A helical leucine of the target, toxin YoeB from a Candidatus Uhrbacteria bacterium, lay at the heart of this site, where it met the CDR3 loop of a nanobody. Every structure and binding outcome here was computed, with no affinity experiment behind it.

Target sequence: MPPEILRITEKKHIIPYLEARQLMQQYEKVKAQLLSGDTFRTSFKELNPQNSGIWSFRINKQFRAHSIFNGNTLRVYKIDNHQ

Starting nanobody sequence: QVQLQESGGGLVQPGGSLRLSCAASGSVSRILAMGWYRQAPGKQREQVATISSGGSTNYADSVKGRFTISRDNAKNTVYLQMNSLKPEDTAVYYCNAVIRVDGYYLERSWGQGTQVTVSS

Here is the predicted structure of the unmutated complex.
């Protein structure tokens, strides 16, 4: 079980990247789902290899976020474009 | 700042019903979702039900079909209708809100909890 998510933060380039692609509304919705404990609808999962410490969640059908825990803070450091 | 006040907990026999209420006050326009969590003695806190400002709901598997979350926007209040209560539902029930704090930051705000005890 991952730590309970109490806060979500972003590396400085993440928000400009999302704004440029008009993804902020979808991203806010996904953050609210994660903070409400909904790991299923967001496809929140740890990436391979085992115990990588890297967690992925979907923003929409095309984009995923990659993140790392620091305690109960989930820090988003990369947006991945599924093509 | 958002304040949450729970009410409606109590003692009930198995098979009975309770309705929990959570009234939000303060900066209520910042609320994106509200919900109910519970914690039984010696167990981790678990999600019970959530409702977004857009009306989407989510339920833990253990309560589906028995519990219903609803919202009265005029009163800034969410409700948890709990039917067919079982001893396993005994816990402190906490109201929670996900709120927009500043720009794109979201945080969770918690109520003080209300005790629900299901016992013959």
């Amino acid at each position: 079980m991952p730590p309970e998510i109490l806060r979500i933060t972003e590396k400085k380039h993440i928000i400009p990247y999302l704004e440029a692609r008009q993804l902020m509304q979808q991203y806010e919705k996904v953050k609210a789902q994660l903070l409400s404990g909904d790991t299923f609808r967001t496809s929140f999962k740890e990436l391979n290899p085992q115990n990588s410490g890297i967690w992925s969640f979907r923003i929409n059908k095309q984009f995923r976020a990659h993140s790392i825990f620091n305690g109960n803070t989930l820090r988003v450091y990369k947006i991945d474009n599924h093509q | 700042q958002v304040q949450l006040q729970e009410s409606g907990g109590g003692l009930v026999q198995p098979g009975g019903s309770l309705r929990l209420s959570c009234a939000a006050s303060g900066s209520v326009s910042r609320i994106l979702a509200m919900g109910w969590y519970r914690q039984a003695p010696g167990k981790q806190r678990e999600q019970v039900a959530t409702i977004s400002s857009g009306g989407s709901t989510n339920y833990a598997d253990s309560v589906k079909g028995r519990f219903t979350i609803s919202r009265d926007n005029a009163k800034n209040t969410v409700y948890l209708q709990m039917n067919s209560l079982k001893p396993e539902d005994t816990a402190v029930y906490y109201c929670n809100a996900v709120i927009r704090v500043d720009g794109y930051y979201l945080e969770r705000s918690w109520g003080q909890g209300t005790q629900v005890t299901v016992s013959s």

Numbering ran sequentially along each chain, without an antibody scheme. The leucine was target L35, and it lay against binder V98, L106 and R108. Binder R45 and R108 formed salt bridges with target E4, and binder R100 formed another with target E28. All mutations were in the nanobody, and each variant was built from and compared with the current lead, initially this starting design.

The variant L32→M, N58→Y, Y104→W was worth a look because it was predicted to impair binding. In the lead, CDR1's L32 rested on target E28 and A32, and CDR2's N58 grazed target D38 and R41. CDR3's Y104 lay against target E10 and I15, with a backbone hydrogen bond to target K31. The variant could not be placed reliably, so its new contacts were unknown.

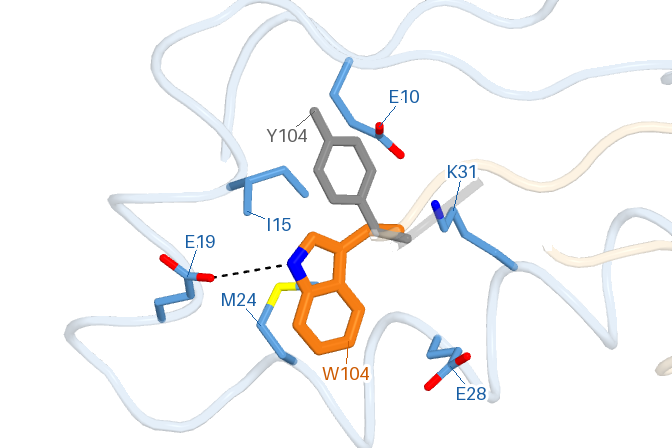
Y104→W near target E10, I15 and K31, with the old side chain gray, the new one orange and target residues blue. Each close-up shows one of several predicted models, with close polar atoms joined by dashes; some don't hold up in repeat predictions, and the text doesn't count them.

For L32→W, Y104→F, Y105→D, the predicted outcome was a loss of affinity. Position 32 grew bulkier, position 104 lost its hydroxyl, and a charge replaced a CDR3 ring that had brushed target I8 and K31. No dependable complex emerged to separate these effects.

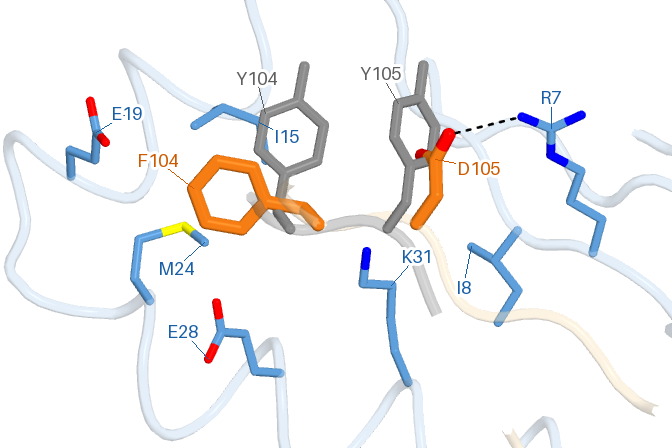
Y104→F and Y105→D near target R7, I8, I15 and K31.

After N58→S, Y104→L, R108→M, modelled affinity was reduced. R108 had supplied hydrogen bonds to the backbone of target I5 and L35 as well as its salt bridge. Methionine could make neither kind of bond, but position 104 also lost its ring, and the uncertain pose left the cause open.

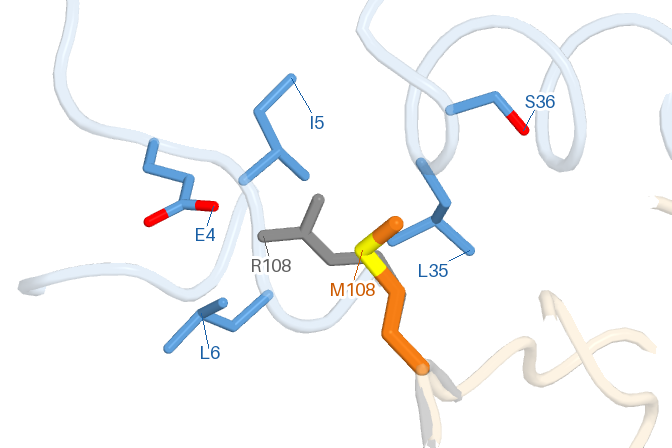
R108→M, laid onto the lead's pose, near target E4, I5 and L35.

Together, N58→Y, V98→Y and L106→W likely made a looser binder than the current lead, by prediction. V98 and L106 both sat on target A32 and L35, with L106 also reaching target E28 and K31. Two large rings may have crowded this helix face, though no trustworthy pose confirmed it.

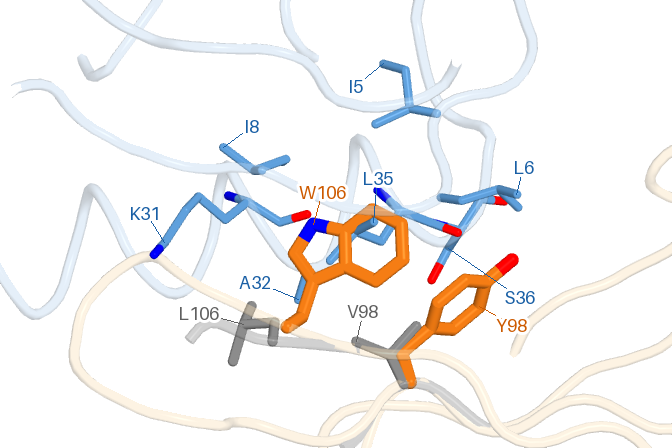
L106→W and V98→Y, laid onto the lead's pose, near target K31, A32 and L35.

Calculations indicated that N58→D disfavored complex formation. The mutation put a negative charge near both acidic D38 and basic R41 of the target, and the binding position became uncertain. Asparagine's faint contacts did not explain the loss.

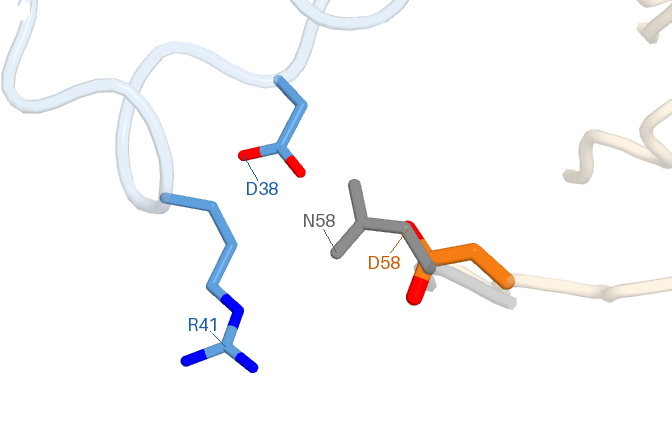
N58→D near target D38 and R41.

With T57→Q, N58→Y, V98→I, the binder was expected to bind less tightly. CDR2's T57 had made a backbone hydrogen bond to target R41, and isoleucine added a carbon where V98 met the helix. Without a settled pose, no single mutation could be blamed.

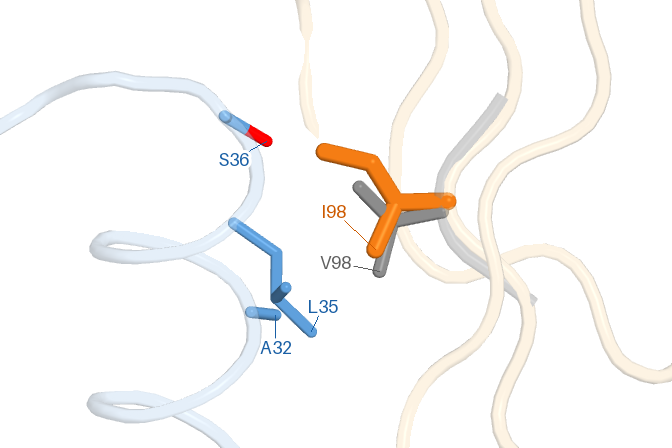
V98→I, laid onto the lead's pose, near target A32, L35 and S36.

The combination T57→D, V98→A, R100→S merited a look because it was predicted to weaken binding. Alanine offered less surface to target A32 and L35, and serine could not form a salt bridge with target E28. Either might have mattered, but the variant's placement was unreliable.

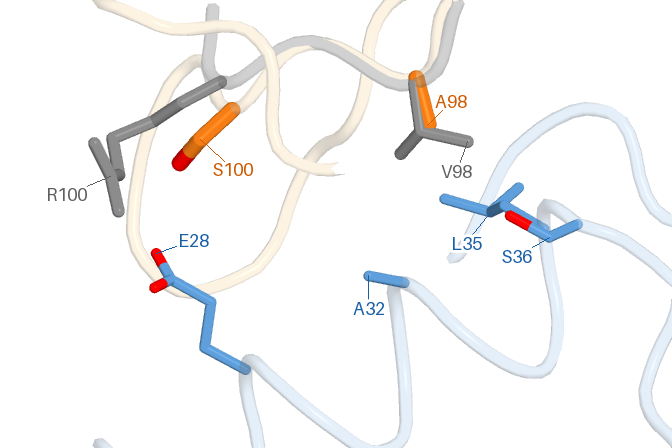
V98→A and R100→S, laid onto the lead's pose, near target E28, A32 and L35.

For Y105→G, E107→I, R108→Y, the forecast was a loss of affinity. Y105 and E107 had only skimmed the target, the latter at L35, whereas R108 had been closely engaged. Glycine may also have made CDR3 floppier, but there was no credible complex to inspect.

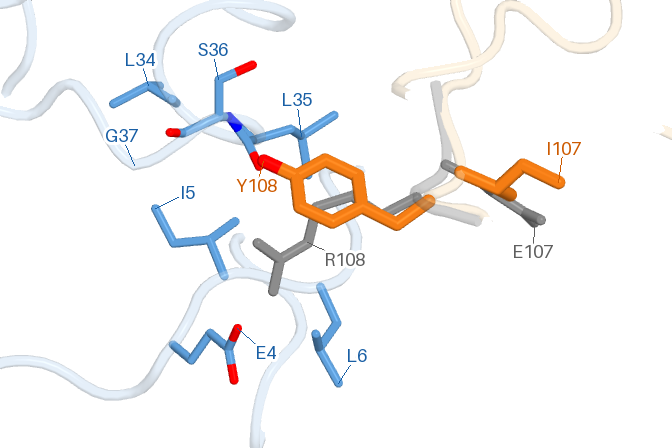
R108→Y and E107→I, laid onto the lead's pose, near target E4, L6 and L35.

Computed affinity after L32→H, A33→H, N58→Y was reduced. Polar rings replaced two nonpolar CDR1 side chains, including the small A33, which had just reached target S36. They may have fitted poorly beside the helix, although the pose was unresolved and position 58 had changed too.

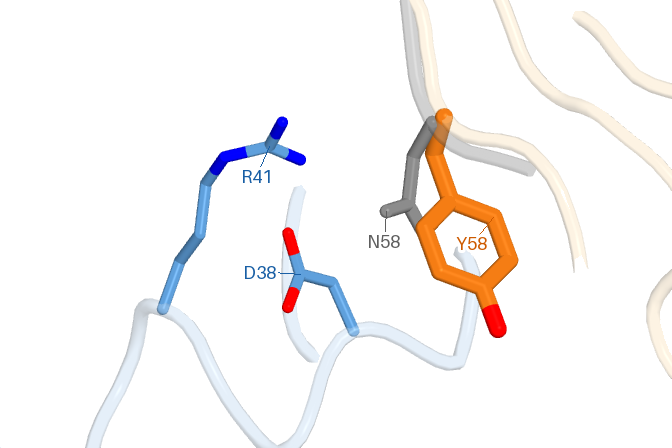
N58→Y, laid onto the lead's pose, near target D38 and R41.

S56→D likely made a tighter binder than the current lead, according to the model. This CDR2 serine had no lasting target contact, whereas aspartate settled against target R41. Attraction between opposite charges was a reasonable explanation, although no salt bridge was seen in this variant. It became the current lead.

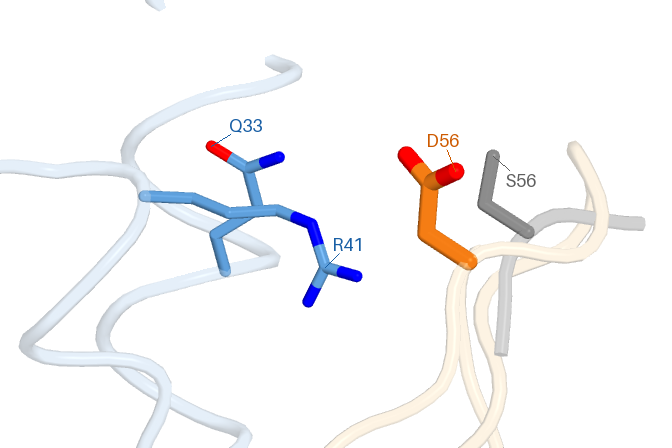
S56→D near target Q33 and R41.

The calculations indicated that L32→I, V98→P, R100→K strongly disfavored complex formation. Proline removed a backbone NH from a residue facing target A32 and L35, while lysine kept the charge opposite target E28 but shortened its reach. The variant found no convincing position, and the effects remained entangled.

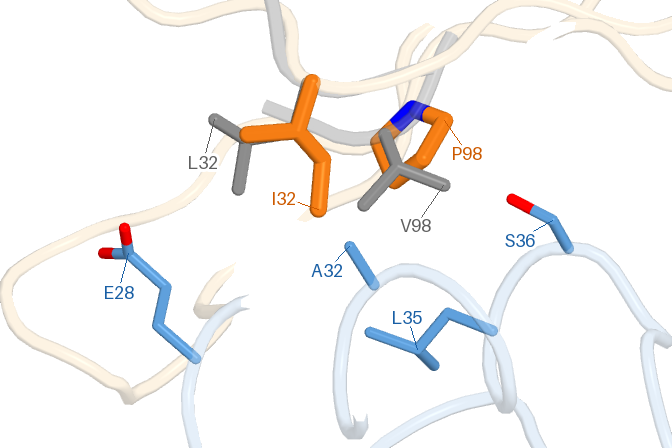
V98→P and L32→I, laid onto the lead's pose, near target E28, A32 and L35.

With V28→T, the binder was expected to bind about as tightly. Neither side chain at this CDR1 position held a contact with the target, which probably explained the indifference. The current lead kept valine.

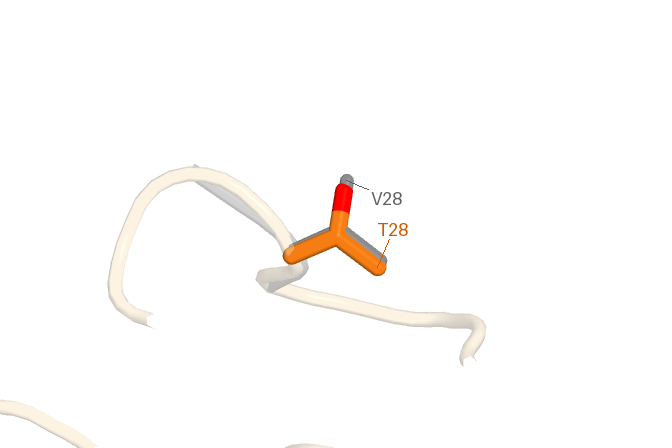
V28→T, with no target residue close enough to be drawn.

R100→Y was worth a look because it was predicted to impair binding severely. Tyrosine could not preserve the salt bridge to target E28, and the complex became ill-defined. Since the variants carrying serine or lysine here had also lost, arginine's combination of charge and reach probably mattered.

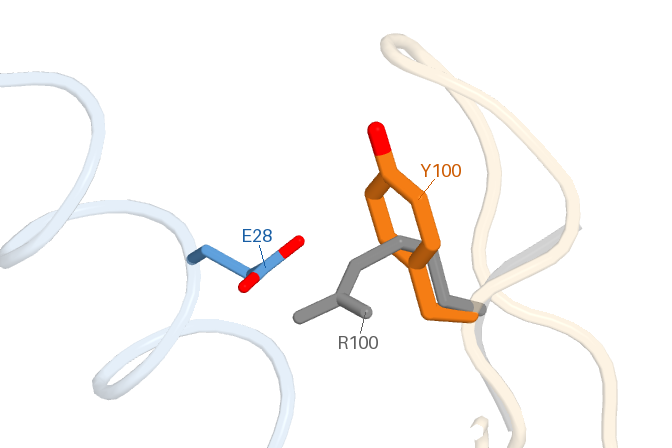
R100→Y, laid onto the lead's pose, near target E28.

For L32→V, Y104→P, L106→Y, the predicted outcome was a large loss of affinity. In the current lead, Y104 lay on target I15 and M24, while L106 covered target K31, A32 and L35. Proline removed the aromatic ring and constrained the loop, a plausible cost that could not be isolated in this poorly placed variant.

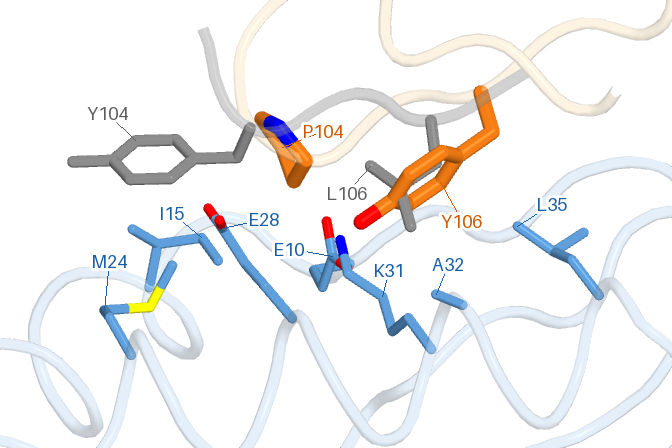
L106→Y and Y104→P near target I15, M24, K31 and L35.

Modelled affinity after L106→V was reduced. No reliable pose was obtained, but the shorter side chain, branched close to the backbone, probably could not cover target K31, A32 and L35 as leucine had.

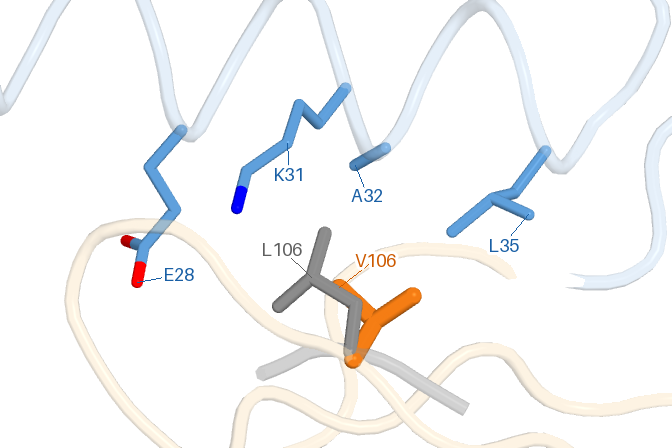
L106→V, laid onto the lead's pose, near target K31, A32 and L35.

By prediction, D102→E, Y105→T and R108→L likely made a far tighter binder than the current lead. In CDR3, position 102 stayed clear of the target, while T105 gained contact with target R7. L108 gave up arginine's bonds to target E4 and I5, kept its packing against target L6 and L35, and made a main-chain hydrogen bond with that L6.

Nearby, binder L106 paired backbones with target I8, binder E107 formed a salt bridge with target R7, and framework W110 hydrogen-bonded to target E4. Binder L32 lost touch with target A32, as did binder T50 with target S36. CDR3 appeared to have aligned along the target's strand. Earlier variants lacking R108 had fared worse, so the credit belonged to the combination, which became the current lead.

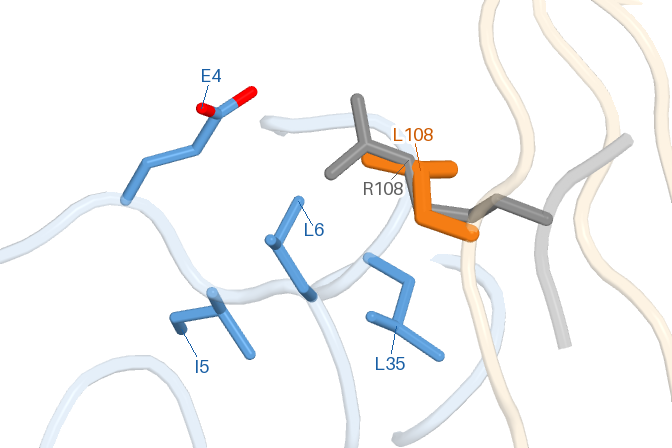
R108→L near target E4, I5, L6 and L35.

Calculations indicated that L32→F, Y104→H, L106→I strongly disfavored complex formation. Y104 now also hydrogen-bonded to target E19, a reach the shorter histidine might not have matched, and isoleucine branched early at position 106, as valine had. L32 had retained only target E28. Both explanations stayed tentative without a well-defined complex.

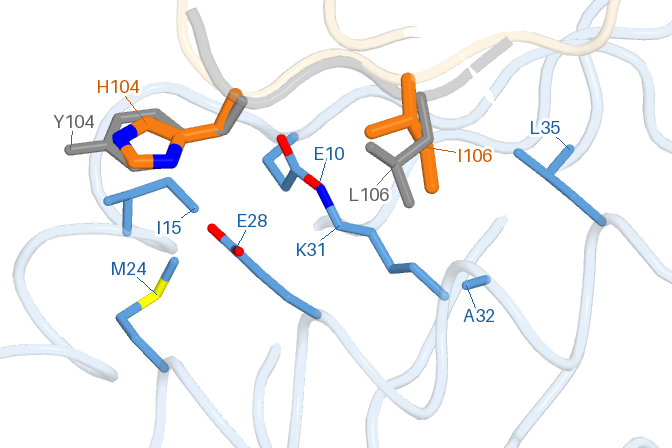
L106→I and Y104→H near target I15, M24, K31 and L35.

With G54→D, T57→I, L106→F, the binder was expected to bind more tightly. Neither CDR2 position held a target contact before or after, but neighboring binder D56 gained a salt bridge with target R41. F106 kept leucine's contacts, including the backbone bond to target I8, and extended to target E28, which binder L32 no longer touched. Broader coverage of the helix may have helped, though phenylalanine was never tried alone. All three mutations were carried forward.

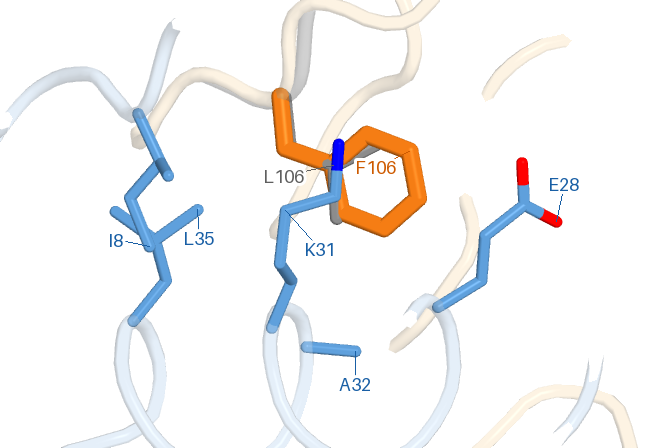
L106→F near target I8, E28, K31, A32 and L35.

This variant was the best overall, predicted to bind far better than the start and with a confidently modelled interface. It carried G54→D, S56→D, T57→I, D102→E, Y105→T, L106→F and R108→L.

Final nanobody sequence: QVQLQESGGGLVQPGGSLRLSCAASGSVSRILAMGWYRQAPGKQREQVATISSDGDINYADSVKGRFTISRDNAKNTVYLQMNSLKPEDTAVYYCNAVIRVEGYTFELSWGQGTQVTVSS

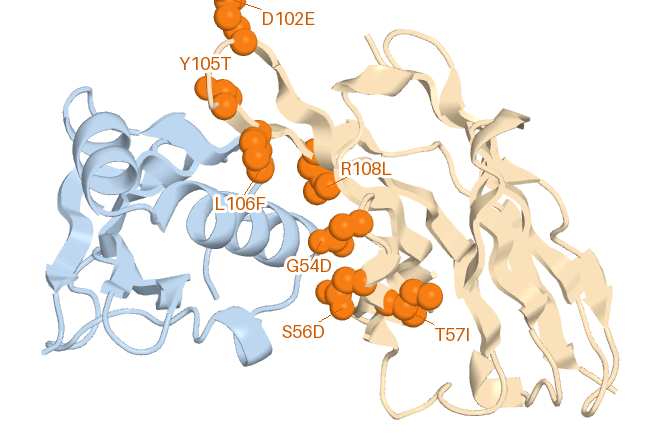
The final complex, with the target pale blue, the binder pale orange and side chains that differ from the start as orange spheres.

The predictions favored a binder that covered the target's helix around A32 and L35 with nonpolar side chains: valine at 98, phenylalanine or leucine at 106, and leucine at 108 in the company of T105 and E102. Binder positions 106 and 108 also paired backbones with target I8 and L6. Binder Y104 supplied a ring for target I15 and M24 and a hydrogen bond for target E19.

Around that core, they favored opposite charges, with binder R100 facing target E28, D56 facing target R41, E107 facing target R7 and R45 facing target E4. Framework Y37 and Q47 added hydrogen bonds to the backbone of target S36. The clearest things to avoid were tyrosine at 100, valine at 106 and aspartate at 58, each disfavored alone. Every variant that altered binder L32, V98 or Y104 also lost predicted affinity, though always alongside other mutations.